Student: The target is a glyoxalase from the Bacteroidota/Chlorobiota group, possibly a single domain of it, and the site is a patch of loops and strands.

The target sequence is: MINSINWFEIPVKDFDRAKAFYGKLFDAEIQEMPHPDYKYGILPCDMQNGVGGGIVQGEGFEPSMTGPVIYLNGGDDLSGPLSRIEAAGGKVLMPKTSIGSNGFMAHFIDTEGNKLALHSMN

The starting minibinder, 73 residues long, is: SEPERIREIKREIEELVEKARSNGLDRLVQKLEILIRLLMPGIKEADFLQEFREKLASMVEKNVEKARRRAAQ

How do they meet?

Tutor: Every structure and outcome here is a computational prediction, not an assay result. The binder's helix 2 runs from the target's Met47 and Gln48 loop, past Trp7, to the strand residues Tyr40 and Ile42. Helix 3 rests against the target's Met33 and Pro34.

Student: What does Leu28 to Val do, in the binder's helix 2?

Tutor: It is predicted to strengthen binding. Like leucine, valine hydrogen bonds through its backbone to target Gln48, but it also nestles against Met47 and Gln48, while binder Met59 gains contact with Met47. A compact, branched side chain probably fits this loop more snugly. This becomes the working design.

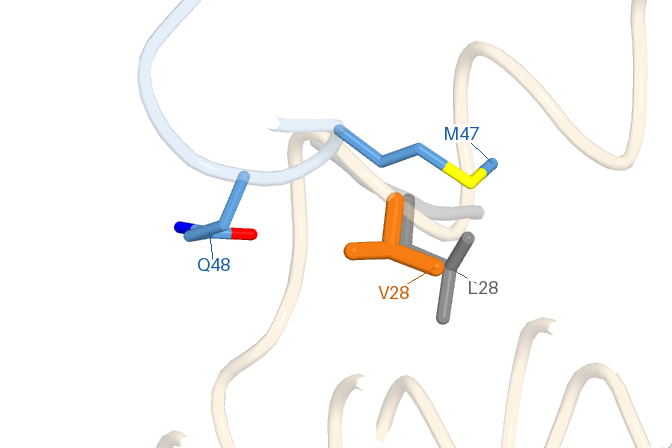
Leu28 to Val, with the old side chain gray, the new one orange, and target Met47 and Gln48 blue. Dashes in these pictures mark polar contacts in a single prediction; the description keeps to bonds found in a majority of the models.

Student: And next door, Arg27 to Asp?

Tutor: Predicted binding stays about level. Aspartate still touches target Gln48 but gives up arginine's hydrogen bonds to Gln48 and Gly50. Other contacts rearrange, and new hydrogen bonds from binder Asn63 to Gln48 may compensate. The swap is not kept.

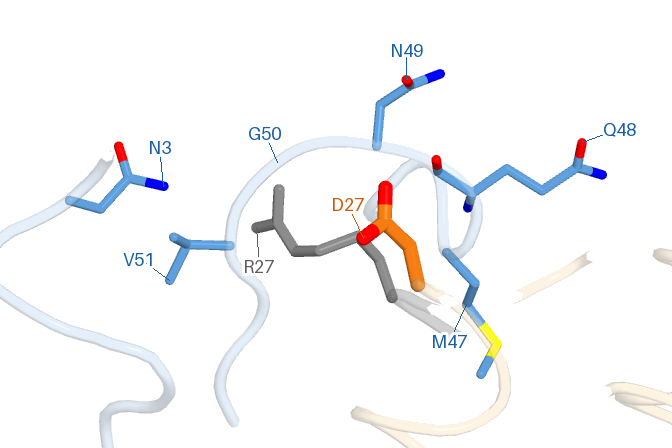
Arg27 to Asp, beside target Gln48, Asn49 and Gly50.

Student: What about the uncharged version, Arg27 to Asn?

Tutor: That is expected to neither help nor hurt. Asparagine trades the hydrogen bond to the backbone of target Gly50 for one to the backbone of Gln48, apparently an even exchange. The working design stands.

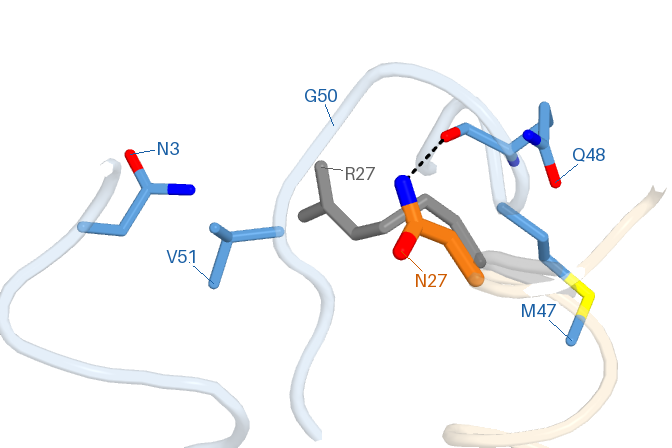
Arg27 to Asn, near target Met47, Gln48 and Gly50.

Student: Suppose the side chain goes altogether, with Arg27 to Gly.

Tutor: This swap is expected to help, and it is carried forward. Of arginine's contacts, only the backbone hydrogen bond to target Gln48 remains, but binder Val28 gains a main-chain hydrogen bond with the backbone of target Met47. Glycine's small size and flexibility may let the start of helix 2 settle against the loop.

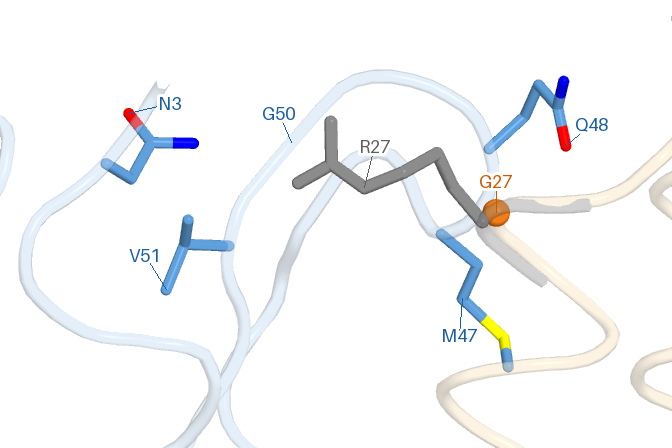
Arg27 to Gly, with target Met47, Gln48 and Gly50.

Student: How does Leu39 to Gly fare, farther along that helix?

Tutor: It is predicted to weaken binding. Leucine lies against target Met33, His35 and Tyr40, whereas glycine only grazes His35 and Pro36. Binder Ile43, Lys55 and Leu56 pick up contacts, but these seem not to replace the lost hydrophobic packing. Leu39 stays.

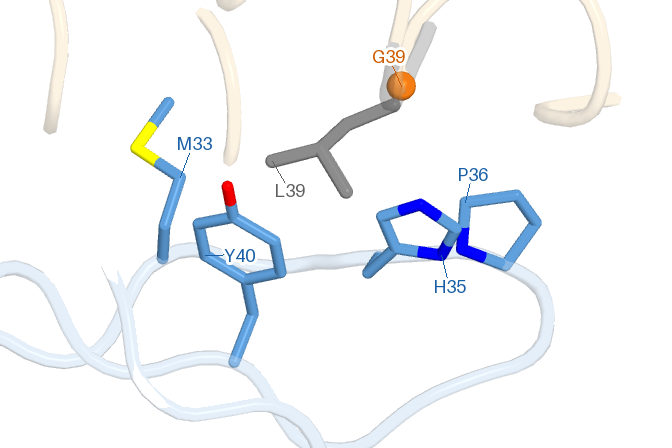
Leu39 to Gly, among target Met33, His35, Pro36 and Tyr40.

Student: What happens with Val28 to His?

Tutor: It is expected to hurt badly, so valine remains. Histidine preserves the backbone hydrogen bonds and still leans on target Met47, but packing against Gln48 disappears, and binder Met59 loses Met47. The larger, more polar ring probably fits this loop poorly.

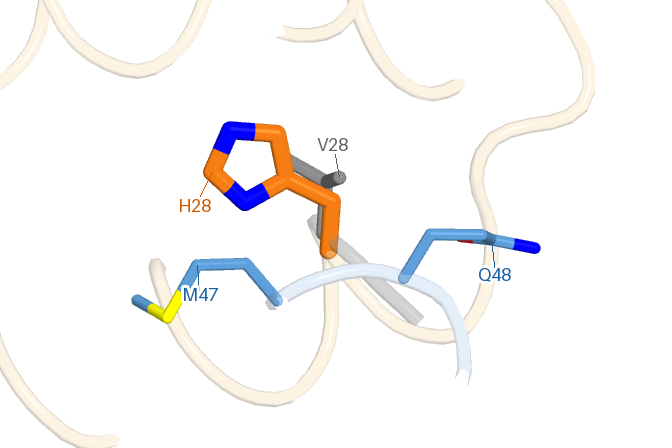
Val28 to His, next to target Met47 and Gln48.

Student: Over in helix 3, what of Lys55 to Gln?

Tutor: Little change in binding is predicted. Both side chains rest on target Met33. Glutamine adds hydrogen bonds to target Gln31, but exposed polar groups already bond with water, which may explain the lack of gain. The working design keeps lysine.

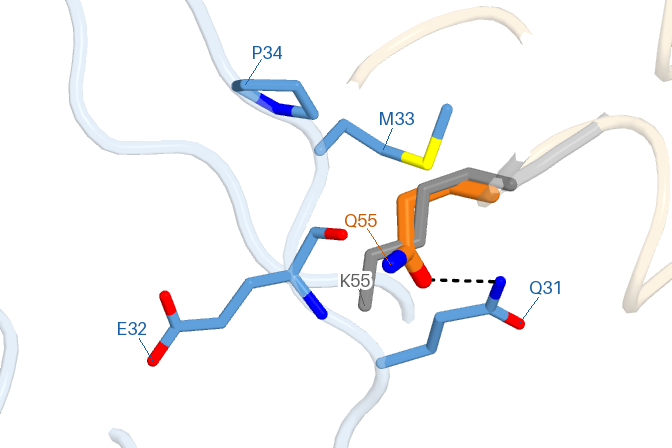
Lys55 to Gln, alongside target Gln31, Glu32 and Met33.

Student: And Asn63 to Phe, on the same helix?

Tutor: The swap is predicted to weaken binding and is dropped. Asparagine only brushes target Met47 and Gln48. Phenylalanine presses against both, but binder Met59 loses its contact with Met47. The ring may crowd an arrangement that already fits.

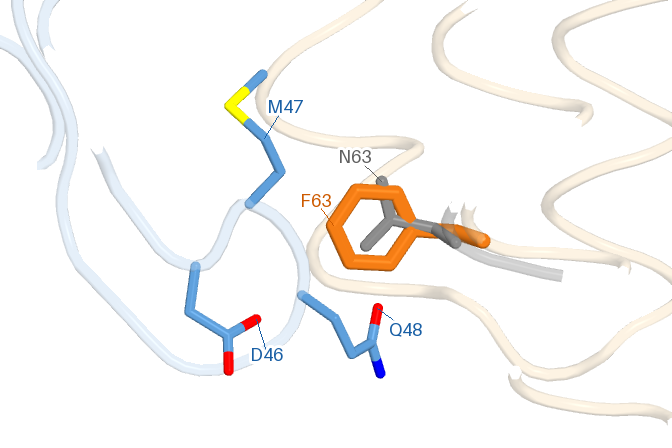
Asn63 to Phe, by target Asp46, Met47 and Gln48.

Student: Near the binder's C terminus, what does Arg70 to Thr do?

Tutor: It is expected to make little difference. Arginine's glancing contact with target Asn49 goes, and binder Lys66 forms a salt bridge with target Asp46. Both changes are at the rim, where they probably count for little. Arg70 is retained.

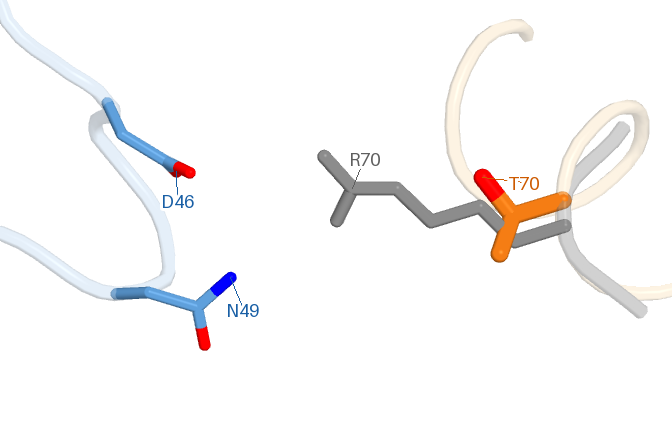
Arg70 to Thr, with target Asp46 and Asn49.

Student: Back in helix 2, how about Lys31 to Gly?

Tutor: That is expected to hurt. Lysine lies along target Trp7 and Met47 and hydrogen bonds to the backbones of Met47 and Gly50, a double role suited to its long hydrocarbon stem and amino tip. Glycine makes no lasting contact, and target Met47 also loses its backbone bond with binder Val28 and its packing with Met59. Lys31 stays.

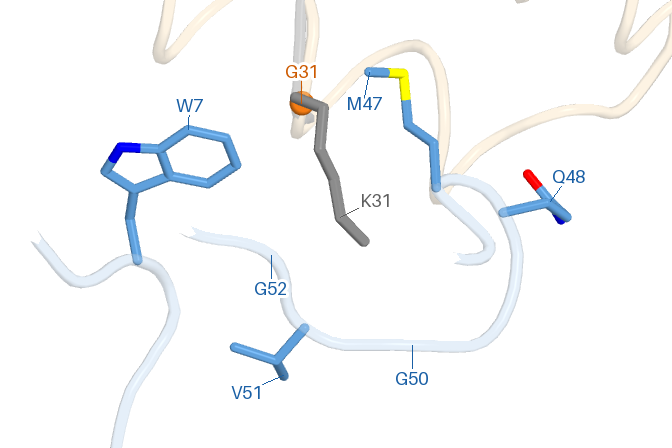
Lys31 to Gly, near target Trp7, Met47 and Gly50.

Student: What comes of Leu56 to Trp, in helix 3?

Tutor: It is predicted to weaken binding sharply. Leucine hardly reaches target Met33, while tryptophan sits on both Met33 and Met47. Although some contacts appear elsewhere, binder Phe52 loses Met33 and binder Met59 loses Met47. The bulky indole seems to displace its neighbours, and the design is set aside.

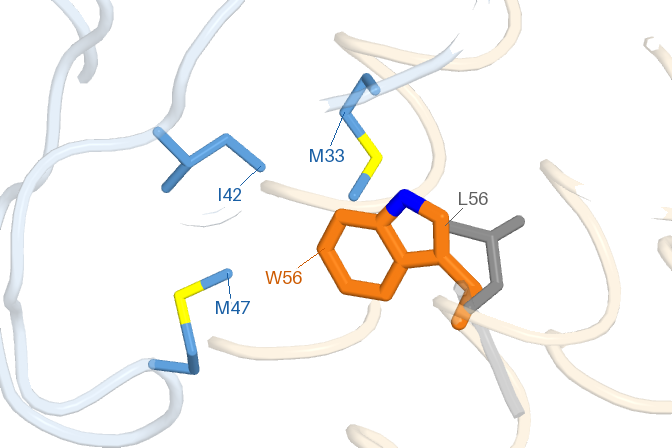
Leu56 to Trp, among target Met33, Ile42 and Met47.

Student: And Val28 to Ala?

Tutor: This is expected to hurt a great deal. The binder cannot be placed on the target with confidence, so there are no new contacts to interpret. Alanine may be too small to supply valine's packing against target Met47 and Gln48. The working design keeps Val28.

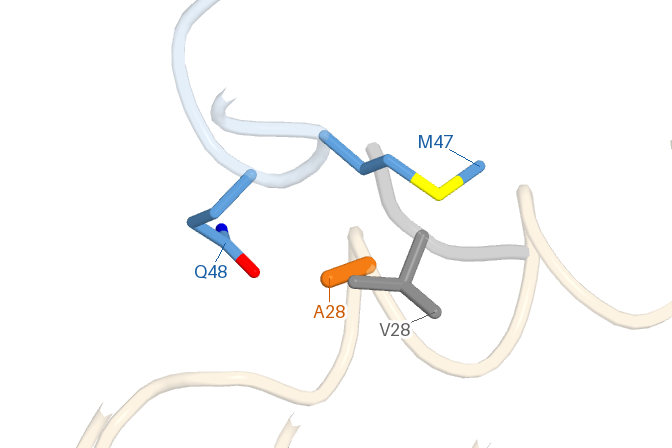
Val28 to Ala, with target Met47 and Gln48.

Student: How does Phe48 to Met turn out, early in the binder's helix 3?

Tutor: It is predicted to strengthen binding and joins the working design. Methionine covers target Pro34, His35 and Pro36 just as phenylalanine does, and binder Lys55 gains a hydrogen bond to the backbone of target Glu32. A flexible side chain may follow this loop's contour better than a rigid ring.

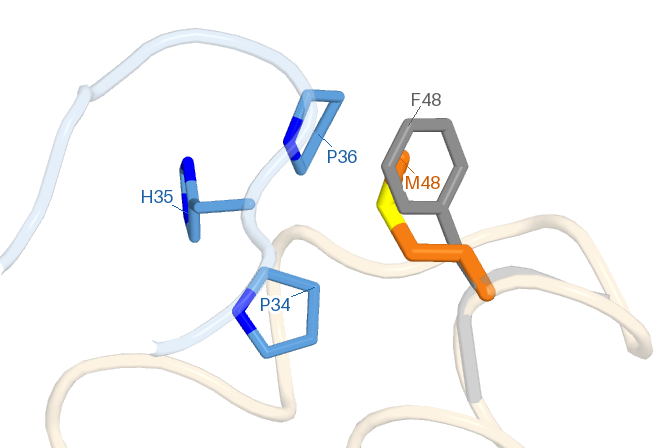
Phe48 to Met, against target Pro34, His35 and Pro36.

Student: What about putting a charge into helix 2 with Leu38 to Lys?

Tutor: Predicted binding is essentially unchanged. Leucine skims target Trp7, Glu9 and Tyr40, whereas lysine forms a salt bridge with Glu9 and rests against Tyr40. The cost of stripping water from the charges may cancel the gain. Leucine is kept.

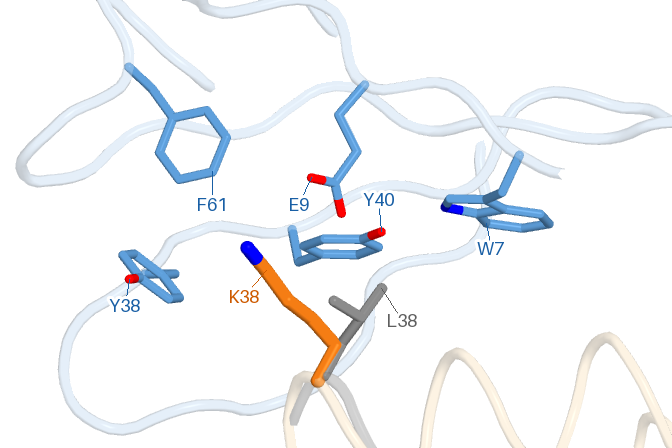
Leu38 to Lys, near target Trp7, Glu9 and Tyr40.

Student: What is the effect of Arg70 to Asn?

Tutor: It is expected to be neutral and is not adopted. Like threonine, asparagine loses the faint contact with target Asn49, suggesting that this position contributes little.

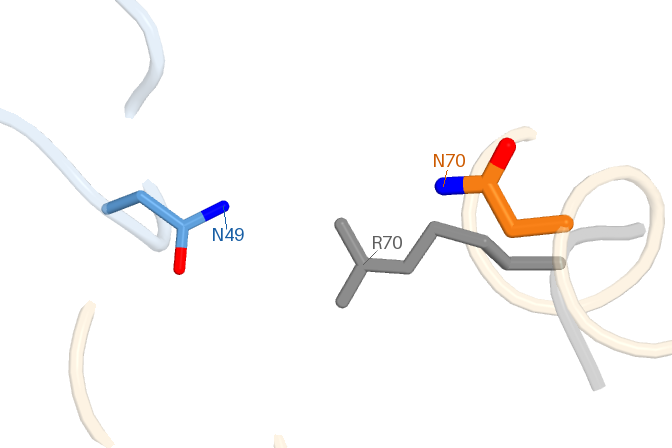
Arg70 to Asn, beside target Asn49.

Student: And the charge reversal Lys10 to Glu, in helix 1?

Tutor: No real change in binding is predicted. Neither residue makes lasting contact with the target, so the charge is probably too remote to matter. The working design stays as it is.

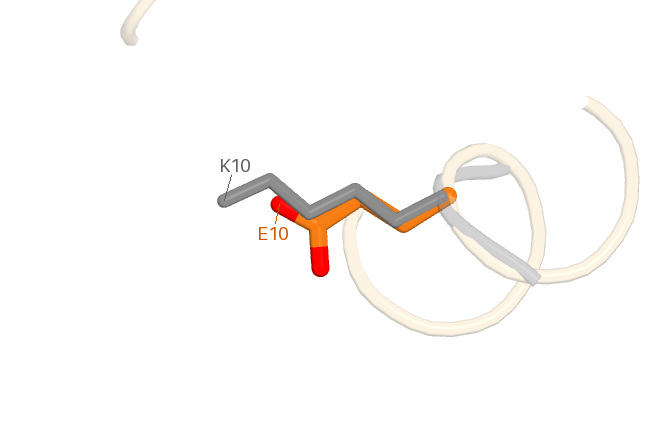
Lys10 to Glu, with no target residue close enough to draw.

Student: Where does Leu39 to Tyr lead?

Tutor: It is expected to hurt. Tyrosine keeps target His35 and Tyr40, reaches Tyr38 and hydrogen bonds to Glu9, but it leaves Met33. Binder Leu35 also loses target Trp7, and Lys55 loses its bond to Glu32. Glycine here gives up Met33 too, so that contact may be part of leucine's advantage. Leu39 remains.

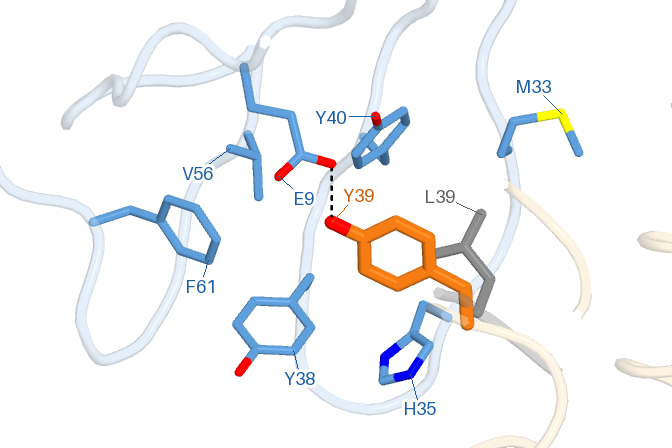
Leu39 to Tyr, among target Glu9, Met33, His35, Tyr38 and Tyr40.

Student: How about Asn63 to Ala?

Tutor: Binding is predicted to hold steady, and the swap is not taken up. Alanine drops the light contacts with target Met47 and Gln48, while binder Lys31 gains target Val51. Binder Met59 loses Met47 here too, so that loss alone is unlikely to explain the result with phenylalanine.

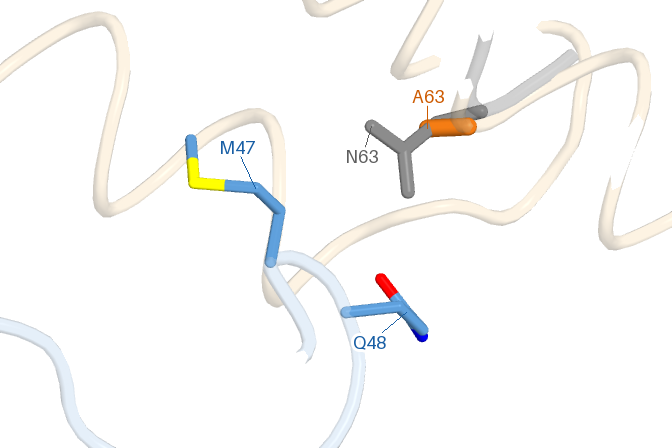
Asn63 to Ala, next to target Met47 and Gln48.

Student: With methionine now at binder position 48, what does Gly27 to Arg do?

Tutor: Restoring arginine is predicted to weaken binding, so glycine stays. Arginine again lies against target Gln48 and bonds to the backbone of Gly50, and binder Lys31 and Leu35 regain contacts. Those gains do not explain the result, but it agrees with the earlier preference for glycine.

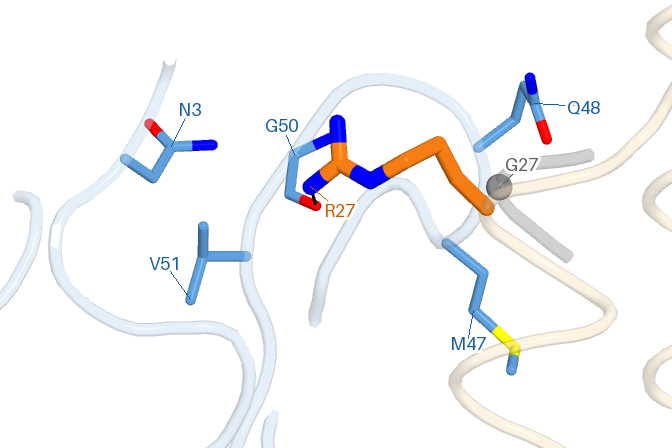
Gly27 to Arg, by target Gln48, Gly50 and Val51.

Student: Which design is best overall?

Tutor: The one combining Leu28 to Val, Arg27 to Gly and Phe48 to Met. It is predicted to bind far better than the start, with a confidently modelled interface.

Its sequence is: SEPERIREIKREIEELVEKARSNGLDGVVQKLEILIRLLMPGIKEADMLQEFREKLASMVEKNVEKARRRAAQ

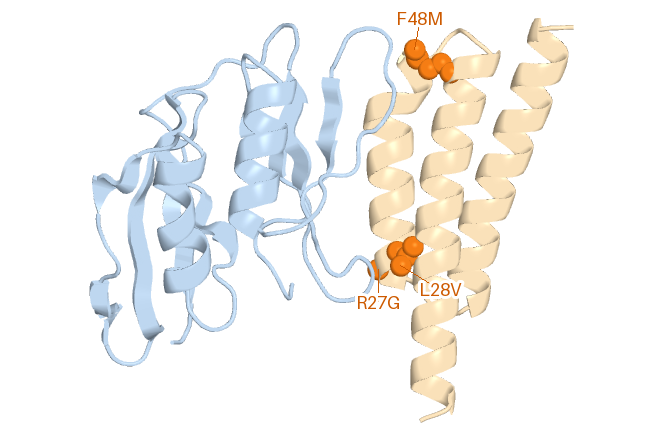
The whole final complex, with the target pale blue, the binder pale orange, and side chains that differ from the start as orange spheres.

Student: So what does this target want from a binder?

Tutor: At the target's Met47 and Gln48 loop, the predictions favor backbone hydrogen bonds from binder Gly27 and a compact Val28, with Lys31 spanning target Trp7 and the loop backbone. Along the target's stretch from Met33 to Pro36, they favor leucine at binder position 39 and flexible methionine at 48. Binder Ile34, Leu35, Phe52 and Met59 add hydrophobic packing, though no swap tests them directly.

The predictions argue against alanine or histidine at binder position 28, glycine at 31 or 39, and aromatic rings at 39, 56 or 63. Extra polar contacts from 38 or 55 bring no expected gain, and positions 10 and 70 tolerate the swaps tried. A close fit appears to matter more than added contacts.